# A nanobody against a bacterial DNA polymerase beta domain protein

Our target was a bacterial DNA polymerase beta domain protein region: MVKKIDSRVKNTIMEYISKLKKEINVIDVYLFGSYAKGNYHNDSDIDIAVISDQFKGDCIEDRLLLMRLRRDIDLRIEPHPFRPEDFTDEDPFVKEIKEYGIRIPF

Our starting binder was a nanobody: QVQLQESGGGLVQPGGSLRLSCAASGFTFSGYYMSWVRQAPGEGREWVSSIFPGGGSTYYADSVKGRFTIARDNVKNTLYLLMDSLKSDDTAVYYCARPPYAGRRVSWGQGTQVTVSS

Here is the predicted structure of the unmutated complex.
């Protein structure tokens, strides 16, 4: 199934990815939630999964890094860190992201 | 060691309500997103809802959106699922799950049975 992203949302995600790449090795990015499903409104979070082998696996610390980096770009961005070994179909939430989310090429 | 114990399931009429609880121990509960997953007889496990630690961002499967509310209490280390407008299709064993962490696999509770029958 082909999924379409609003170009303004895609541009803000790409700007965020560019900033992330200055700090960490970004392996993959997935858009999920309402923006991936197309049922968002103006106040909806832009939910993105960020996969990096440089995350420590401490969800709080990794999340704080990602939240700091979105501040000058778009406060709607809600980033979610994953190590690649944790981003697998064994986790039903990850399976949902992979099935109904949109992988962002960069 | 990680332990997750679900409770609050039971038999309820269509249109009824239930509150599920999941008591968590053996890890820093407040640092992880937590999920509810259900398994109906003869079916695979179906993701229901997840809640993230900061800000309380919540996500729902389309089949439960608008009827179920996920919540957490980080002081009591407890995850909740508030279920309303229950339908027969909601009949399942409900599990809470802590995600994989640093190569460790998903941690599951024992489950609590929810049965919606007239």
């Amino acid at each position: 199934m082909v999924k379409k992203i609003d170009s303004r949302v895609k541009n803000t995600i790409m700007e965020y990815i560019s900033k992330l790449k200055k700090e960490i090795n970004v392996i993959d990015v997935y858009l999920f939630g309402s923006y991936a499903k197309g049922n968002y409104h103006n106040d909806s979070d832009i939910d993105i999964a960020v996969i990096s082998d440089q995350f420590k696996g401490d969800c709080i610390e990794d999340r704080l890094l990602l939240m700091r980096l979105r501040r000058d770009i778009d406060l709607r961005i809600e980033p979610h860190p994953f190590r690649p070994e944790d981003f697998t179909d064994e986790d039903p939430f990850v399976k949902e992201i992979k099935e109904y989310g949109i992988r962002i090429p960069f | 060691q990680v332990q997750l114990q679900e409770s609050g399931g039971g038999l309820v009429q269509p249109g009824g309500s239930l509150r599920l609880s999941c008591a968590a121990s053996g890890f820093t509960f407040s640092g992880y997103y937590m999920s509810w997953v259900r398994q109906a007889p003869g079916e695979g496990r179906e993701w229901v809802s997840s809640i993230f630690p900061g800000g309380g961002s919540t996500y729902y499967a389309d089949s439960v959106k608008g009827r179920f509310t996920i919540a957490r209490d980080n002081v009591k280390n407890t995850l909740y699922l508030l279920m309303d407008s229950l339908k027969s299709d909601d009949t399942a064993v409900y599990y809470c799950a802590r995600p994989p962490y640093a190569g460790r696999r998903v941690s599951w509770g024992q489950g609590t049975q929810v049965t919606v029958s007239s």

The structures came from modelling and the binding effects were predicted from them, so nothing here was measured. Residues are numbered sequentially along each chain, not by an antibody scheme.

At the centre of the site was the target's F93, a helix residue surrounded by the binder's Y33, W47, S50, F52 and Y59. Next door, target P92 met the binder's framework. Nearby strands of the target offered D47, H80 and F82, while its acidic D86, E90 and D91 faced the binder's CDR3 loop. Each round began from the best design so far, which I'll call the parent.

1. We began with F52L in CDR2 and P99A in CDR3. F52 had rested against target H80 and F93, while P99 only grazed target D91. Put simply, the pair was predicted to make the binder stick less tightly, and it was dropped. L52 met target E78 and H80 but left F93, and binder Y33 traded target F82 and D91 for H80. Disturbing this aromatic cluster probably hurt, though either replacement could have been responsible.

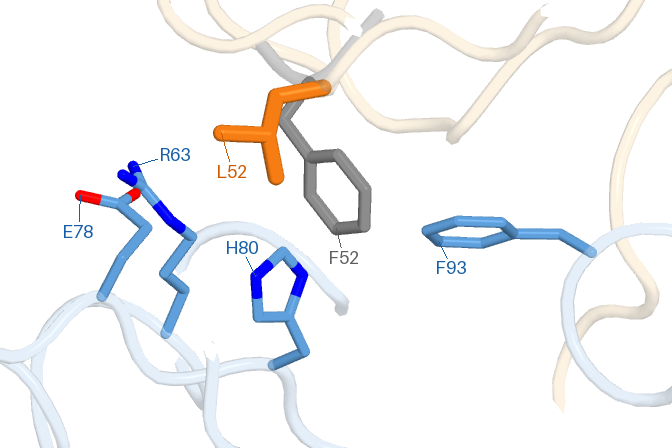
F52L is shown with the old side chain in gray, the new one in orange, and target R63, E78, H80 and F93 in blue. In every panel, a dashed line is a polar contact in that particular model; a bond that most other predictions lack is treated as absent in the text.

2. Next came S57H in CDR2 and P100Y in CDR3. S57 had brushed target D45 and E78, and P100 had lain against target D86 and D91. If tested, this variant would be expected to finish far behind the parent. It could not be placed reliably on the target, so no contacts tell us which larger side chain was the trouble.

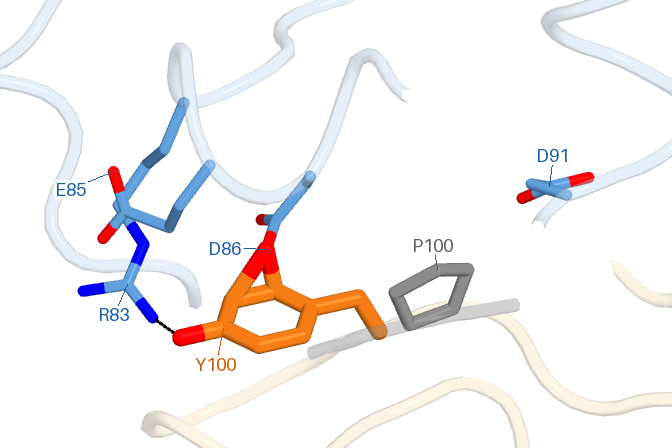
P100Y is shown with target R83, E85, D86 and D91.

3. S35T added a methyl group to a CDR1 serine at the fringe of target F93. The replacement seemed not to matter for predicted binding, and the parent stayed. Threonine made the same marginal contact, apparently adding nothing useful.

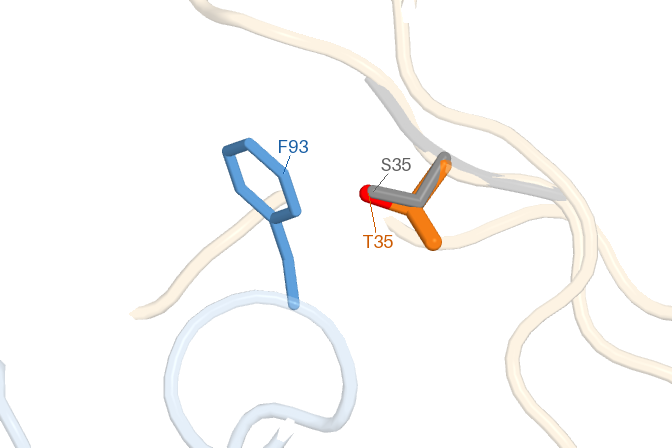
S35T is shown beside target F93.

4. A102G removed a methyl group in CDR3, where alanine had skimmed target R83 and D86. The modelled binder engaged the target about as tightly as the parent, which was retained. Glycine still skimmed R83, suggesting that the methyl had contributed little.

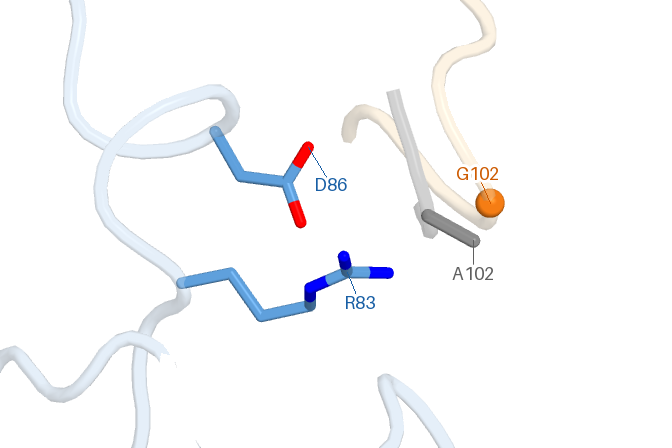
A102G is shown with target R83 and D86.

5. F52S and Y59R replaced two CDR2 aromatics. Both had contacted target H80 and F93, and Y59 had also met target F32 and hydrogen-bonded to D47 and H80. Relative to the parent, the pair greatly weakened the predicted association. No dependable complex emerged. Losing both rings plausibly dismantled one wall around F93, but their separate costs are unknown.

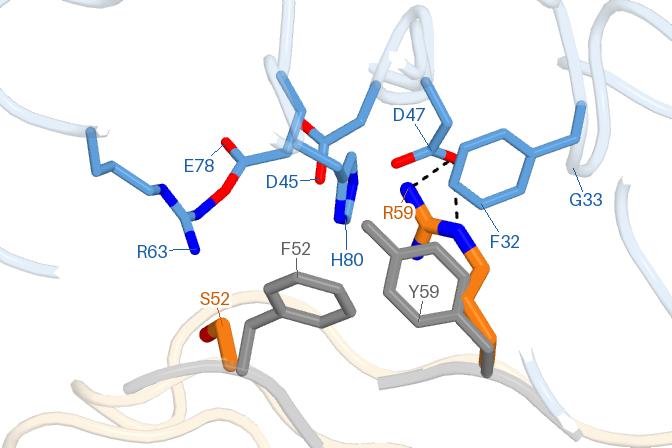
Y59R and F52S are shown with target residues including F32, D47, E78 and H80.

6. S50Y in CDR2 came with G103D in CDR3. S50 had sat against target F93, and G103 had just reached target D86. With these replacements, the binder appeared in the models to bind far less tightly, and its position was uncertain. Tyrosine may have crowded F93, aspartate may have repelled D86, or both.

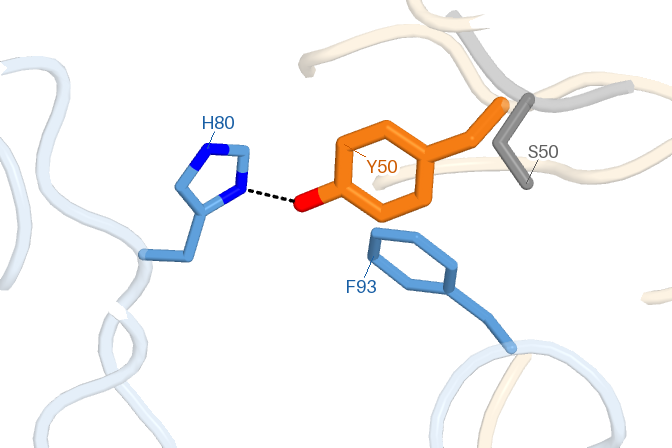
S50Y is shown with target H80 and F93.

7. Y33F removed the hydroxyl from a CDR1 tyrosine that had leaned on target F82 and F93 and hydrogen-bonded to target D91. Put simply, it was predicted to make the binder stick far less tightly. The modelling found no convincing fit. Since the ring remained, the likely loss was the hydroxyl's bond to the D91 carboxylate.

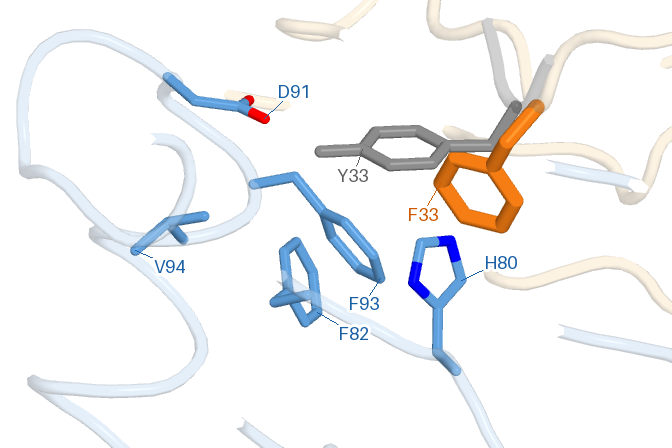
Y33F is shown with target H80, F82, D91, F93 and V94.

8. Y33T put a short, hydroxyl-bearing side chain where that tyrosine had met target F82, D91 and F93. In a test, we would expect it to come out far behind the parent. There was no trustworthy arrangement to inspect, but threonine was probably too short to reach D91 or fill the ring's space.

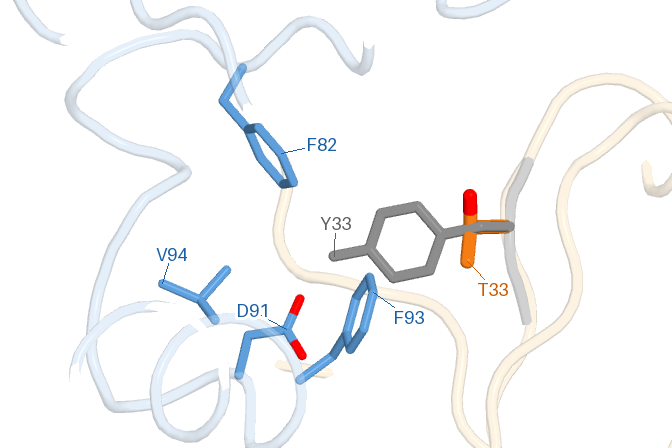
Y33T, laid onto the parent's pose, is shown with target F82, D91, F93 and V94.

9. S50F placed a ring where the small CDR2 serine had touched target F93. This replacement seemed to hurt predicted binding badly, leaving the binder without a well-defined placement. Pairing two aromatics can be favorable, but here there was probably no room for another.

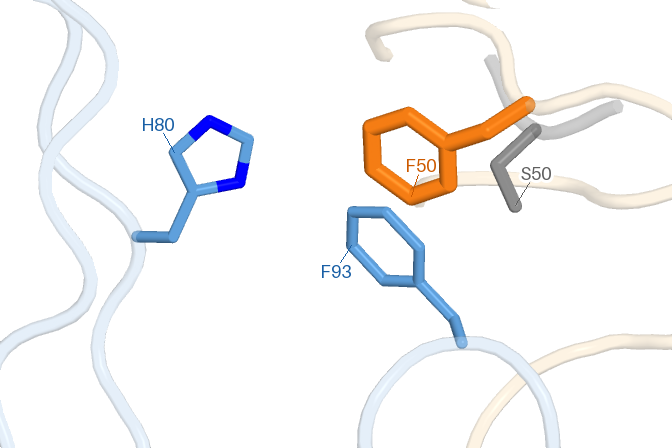
S50F is shown with target H80 and F93.

10. S50I offered a branched aliphatic side chain at the same contact with target F93. The binder bearing it was computed to engage the target far less tightly than the parent. Again the complex was unresolved. Isoleucine has no ring, so added bulk, or loss of the serine hydroxyl, looked like the common problem.

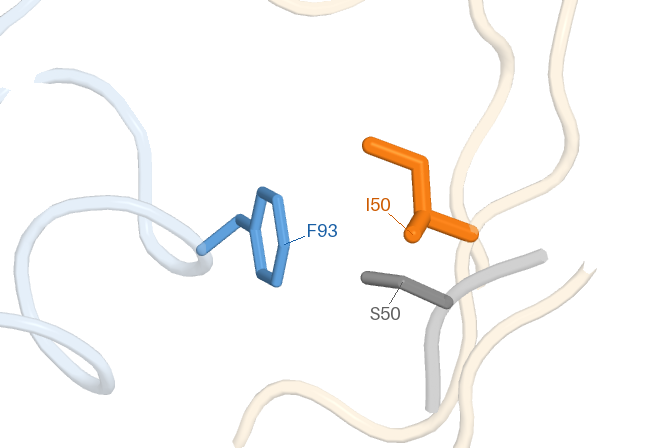
S50I is shown beside target F93.

11. P99R introduced a positive charge in CDR3, where proline had scarcely met target D91. Relative to the parent, it weakened the predicted association and was set aside. Arginine formed a salt bridge with D91, contacted target F82 and hydrogen-bonded to the target's P81 backbone. However, binder Y33 lost its hold on F82 and D91, and binder F52 left target F93. The arginine seemed to have displaced interactions worth more than its own.

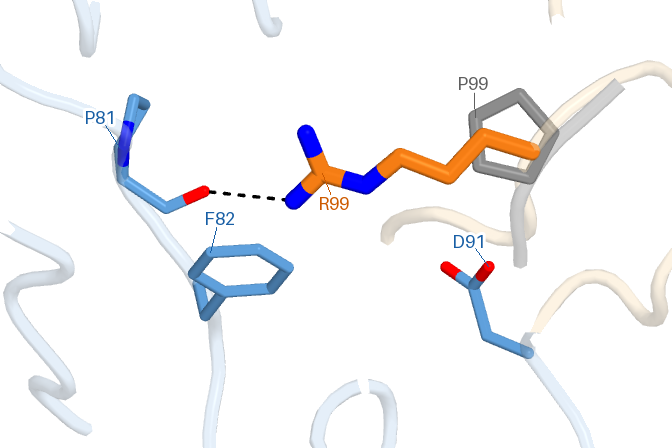
P99R is shown with target P81, F82 and D91.

12. P100G and Y101R changed neighbors in CDR3. P100 had rested on target D86 and D91, while Y101 had only brushed target G57 and D86. With this pair, the modelled binder appeared to bind more tightly, and it became the parent. G100 kept just a faint contact with D86, and R101 lay against target C59. A more flexible loop or a positive charge near an acidic surface may have helped, but this round could not separate them.

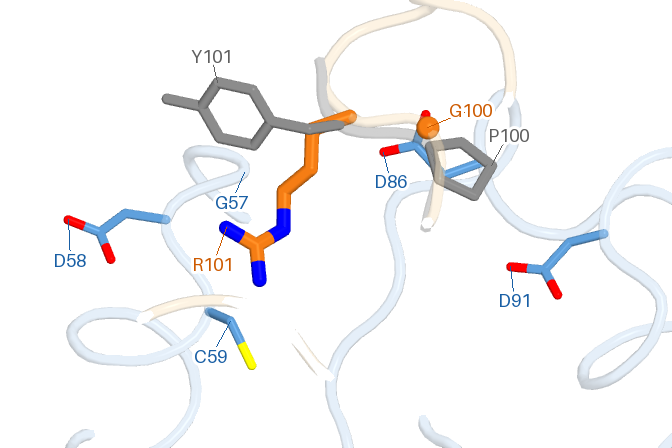
Y101R and P100G are shown with target G57, D58, C59, D86 and D91.

13. A102Y enlarged a CDR3 residue whose backbone by now hydrogen-bonded to target D86. Put simply, it was predicted to make the binder stick more tightly, and it was carried forward. Tyrosine kept that bond, settled against target K56, G57 and R83, and hydrogen-bonded to the K56 backbone, although binder R105 lost touch with target E90. The gain probably came from reaching surface that alanine and glycine were too small to cover.

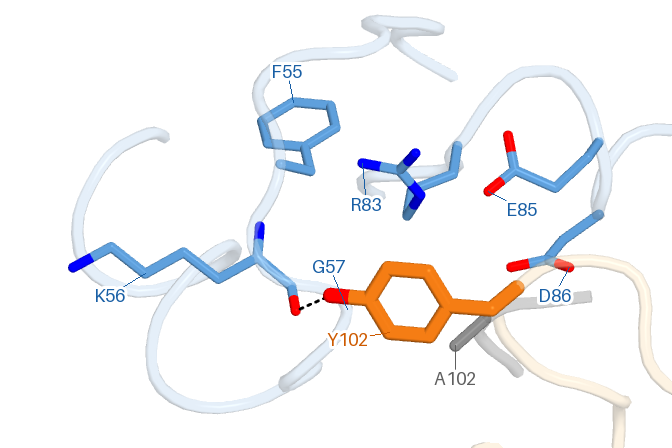
A102Y is shown with target residues including K56, G57, R83 and D86.

14. Y33V in CDR1 was paired with R101M in CDR3. Y33 had held target F82, F93 and D91, and R101 had hydrogen-bonded to the target's G57 backbone. If tested, this variant should, by the prediction, trail far behind the parent. No reliable binding geometry was found. Given the earlier replacements of Y33, losing it could have been enough, leaving methionine's effect unknown.

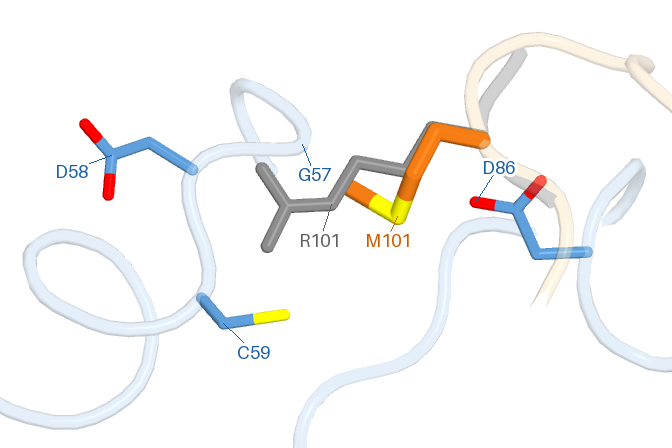
R101M is shown with target G57, D58, C59 and D86.

15. S57T added a methyl group in CDR2, where serine had lightly touched target D45 and E78. The replacement seemed to help predicted binding, and it joined the parent. Threonine nestled against E78 and hydrogen-bonded to it. Elsewhere, binder P53 met target I60, and binder R105 regained target E90. The branched side chain may have steadied the hydroxyl toward the E78 carboxylate.

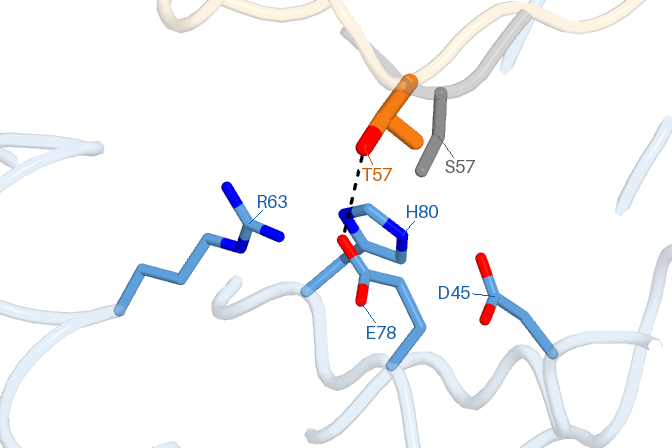
S57T is shown with target D45, R63, E78 and H80.

16. R101Y restored the original CDR3 tyrosine, where arginine had lain along target G57 and bonded to its backbone. This binder was predicted to engage the target less tightly than the parent, so arginine stayed. Y101 made a backbone hydrogen bond to target D86, but the G57 bond disappeared, as did binder P53's contact with target I60. That suggested arginine had contributed in its own right.

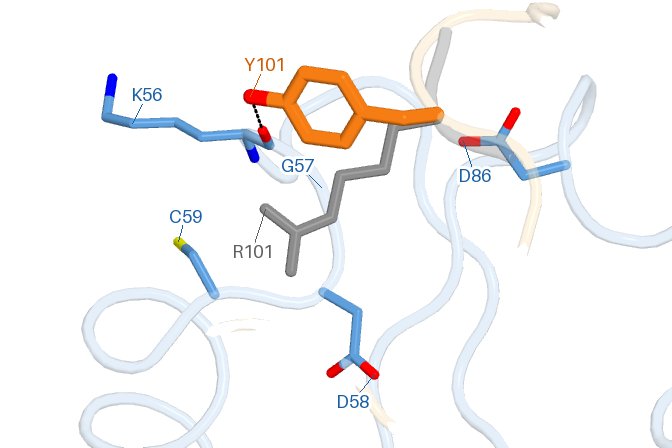
R101Y is shown with target K56, G57, D58, C59 and D86.

17. S35T returned on the updated parent, whose CDR1 serine still only grazed target F93. It did not appreciably alter the predicted association and was not kept. Threonine brushed target P92 and F93, probably too lightly to matter. Binder P53 lost target I60 here too, so that contact alone seemed to count for little.

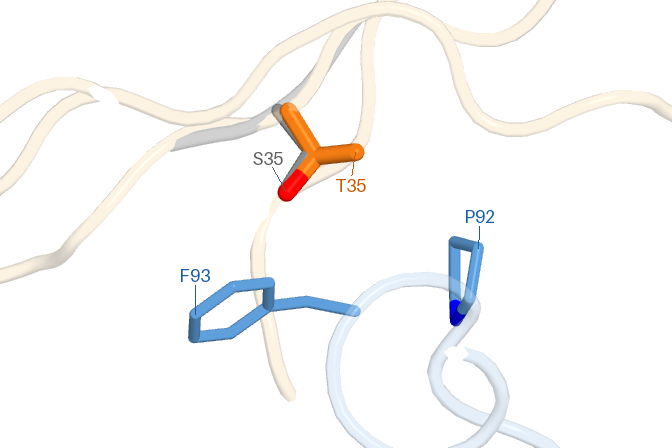
S35T is shown with target P92 and F93.

18. S30R in CDR1 came with S50F in CDR2. S30 had been at the edge of target I60, and S50 against target F93. With these replacements, the computed binding appeared far weaker, and the parent stood. The binder found no clear seat on the target. S50F alone had fared similarly, so crowding at F93 was the likely cause, and we learned little about S30R.

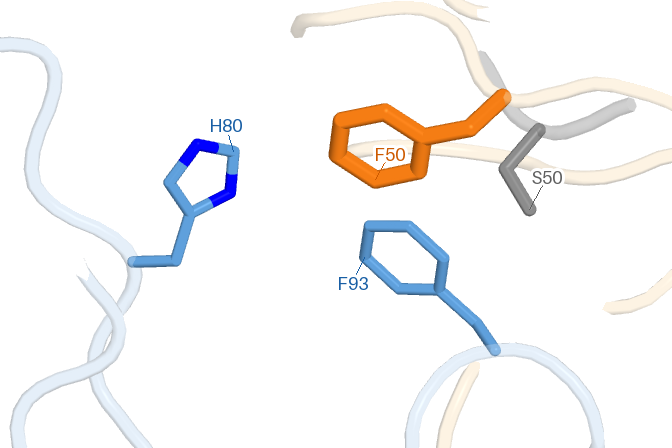
S50F is shown with target H80 and F93.

The best design overall came from round 15. It carried S57T, P100G, Y101R and A102Y, had a confidently modelled interface, and was predicted to bind far better than the starting nanobody.

Its sequence was: QVQLQESGGGLVQPGGSLRLSCAASGFTFSGYYMSWVRQAPGEGREWVSSIFPGGGTTYYADSVKGRFTIARDNVKNTLYLLMDSLKSDDTAVYYCARPGRYGRRVSWGQGTQVTVSS

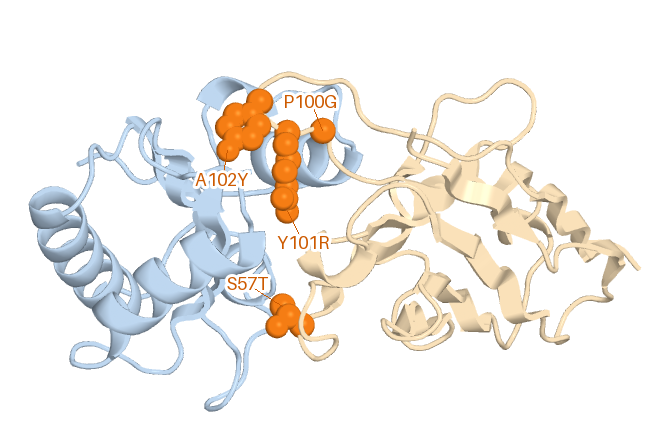
The whole final complex is shown with the target in pale blue, the binder in pale orange, and side chains that differ from the start as orange spheres.

So what did this target want from a binder? The predictions favored an intact aromatic enclosure around target F93. That meant tyrosine at binder position 33, with its hydroxyl reaching target D91, and a small serine at 50. Keeping binder F52 and Y59 also looked favorable, though they were replaced only in pairs of changes. Binder V37, W47 and W108 covered target P92, binder D62 paired with target K37, and binder R105 and V106 met target E90, but none of these was varied.

The predicted gains lay around that core. They favored threonine at binder position 57 to bond with target E78, arginine at 101 (introduced alongside glycine at 100) to reach the target's G57 backbone, and tyrosine at 102 to span target K56, G57 and R83. Position 35 accepted serine or threonine. The predictions argued against replacing Y33, putting bulky side chains at 50, or adding contacts, as arginine at 99 did, at the expense of those already in the core.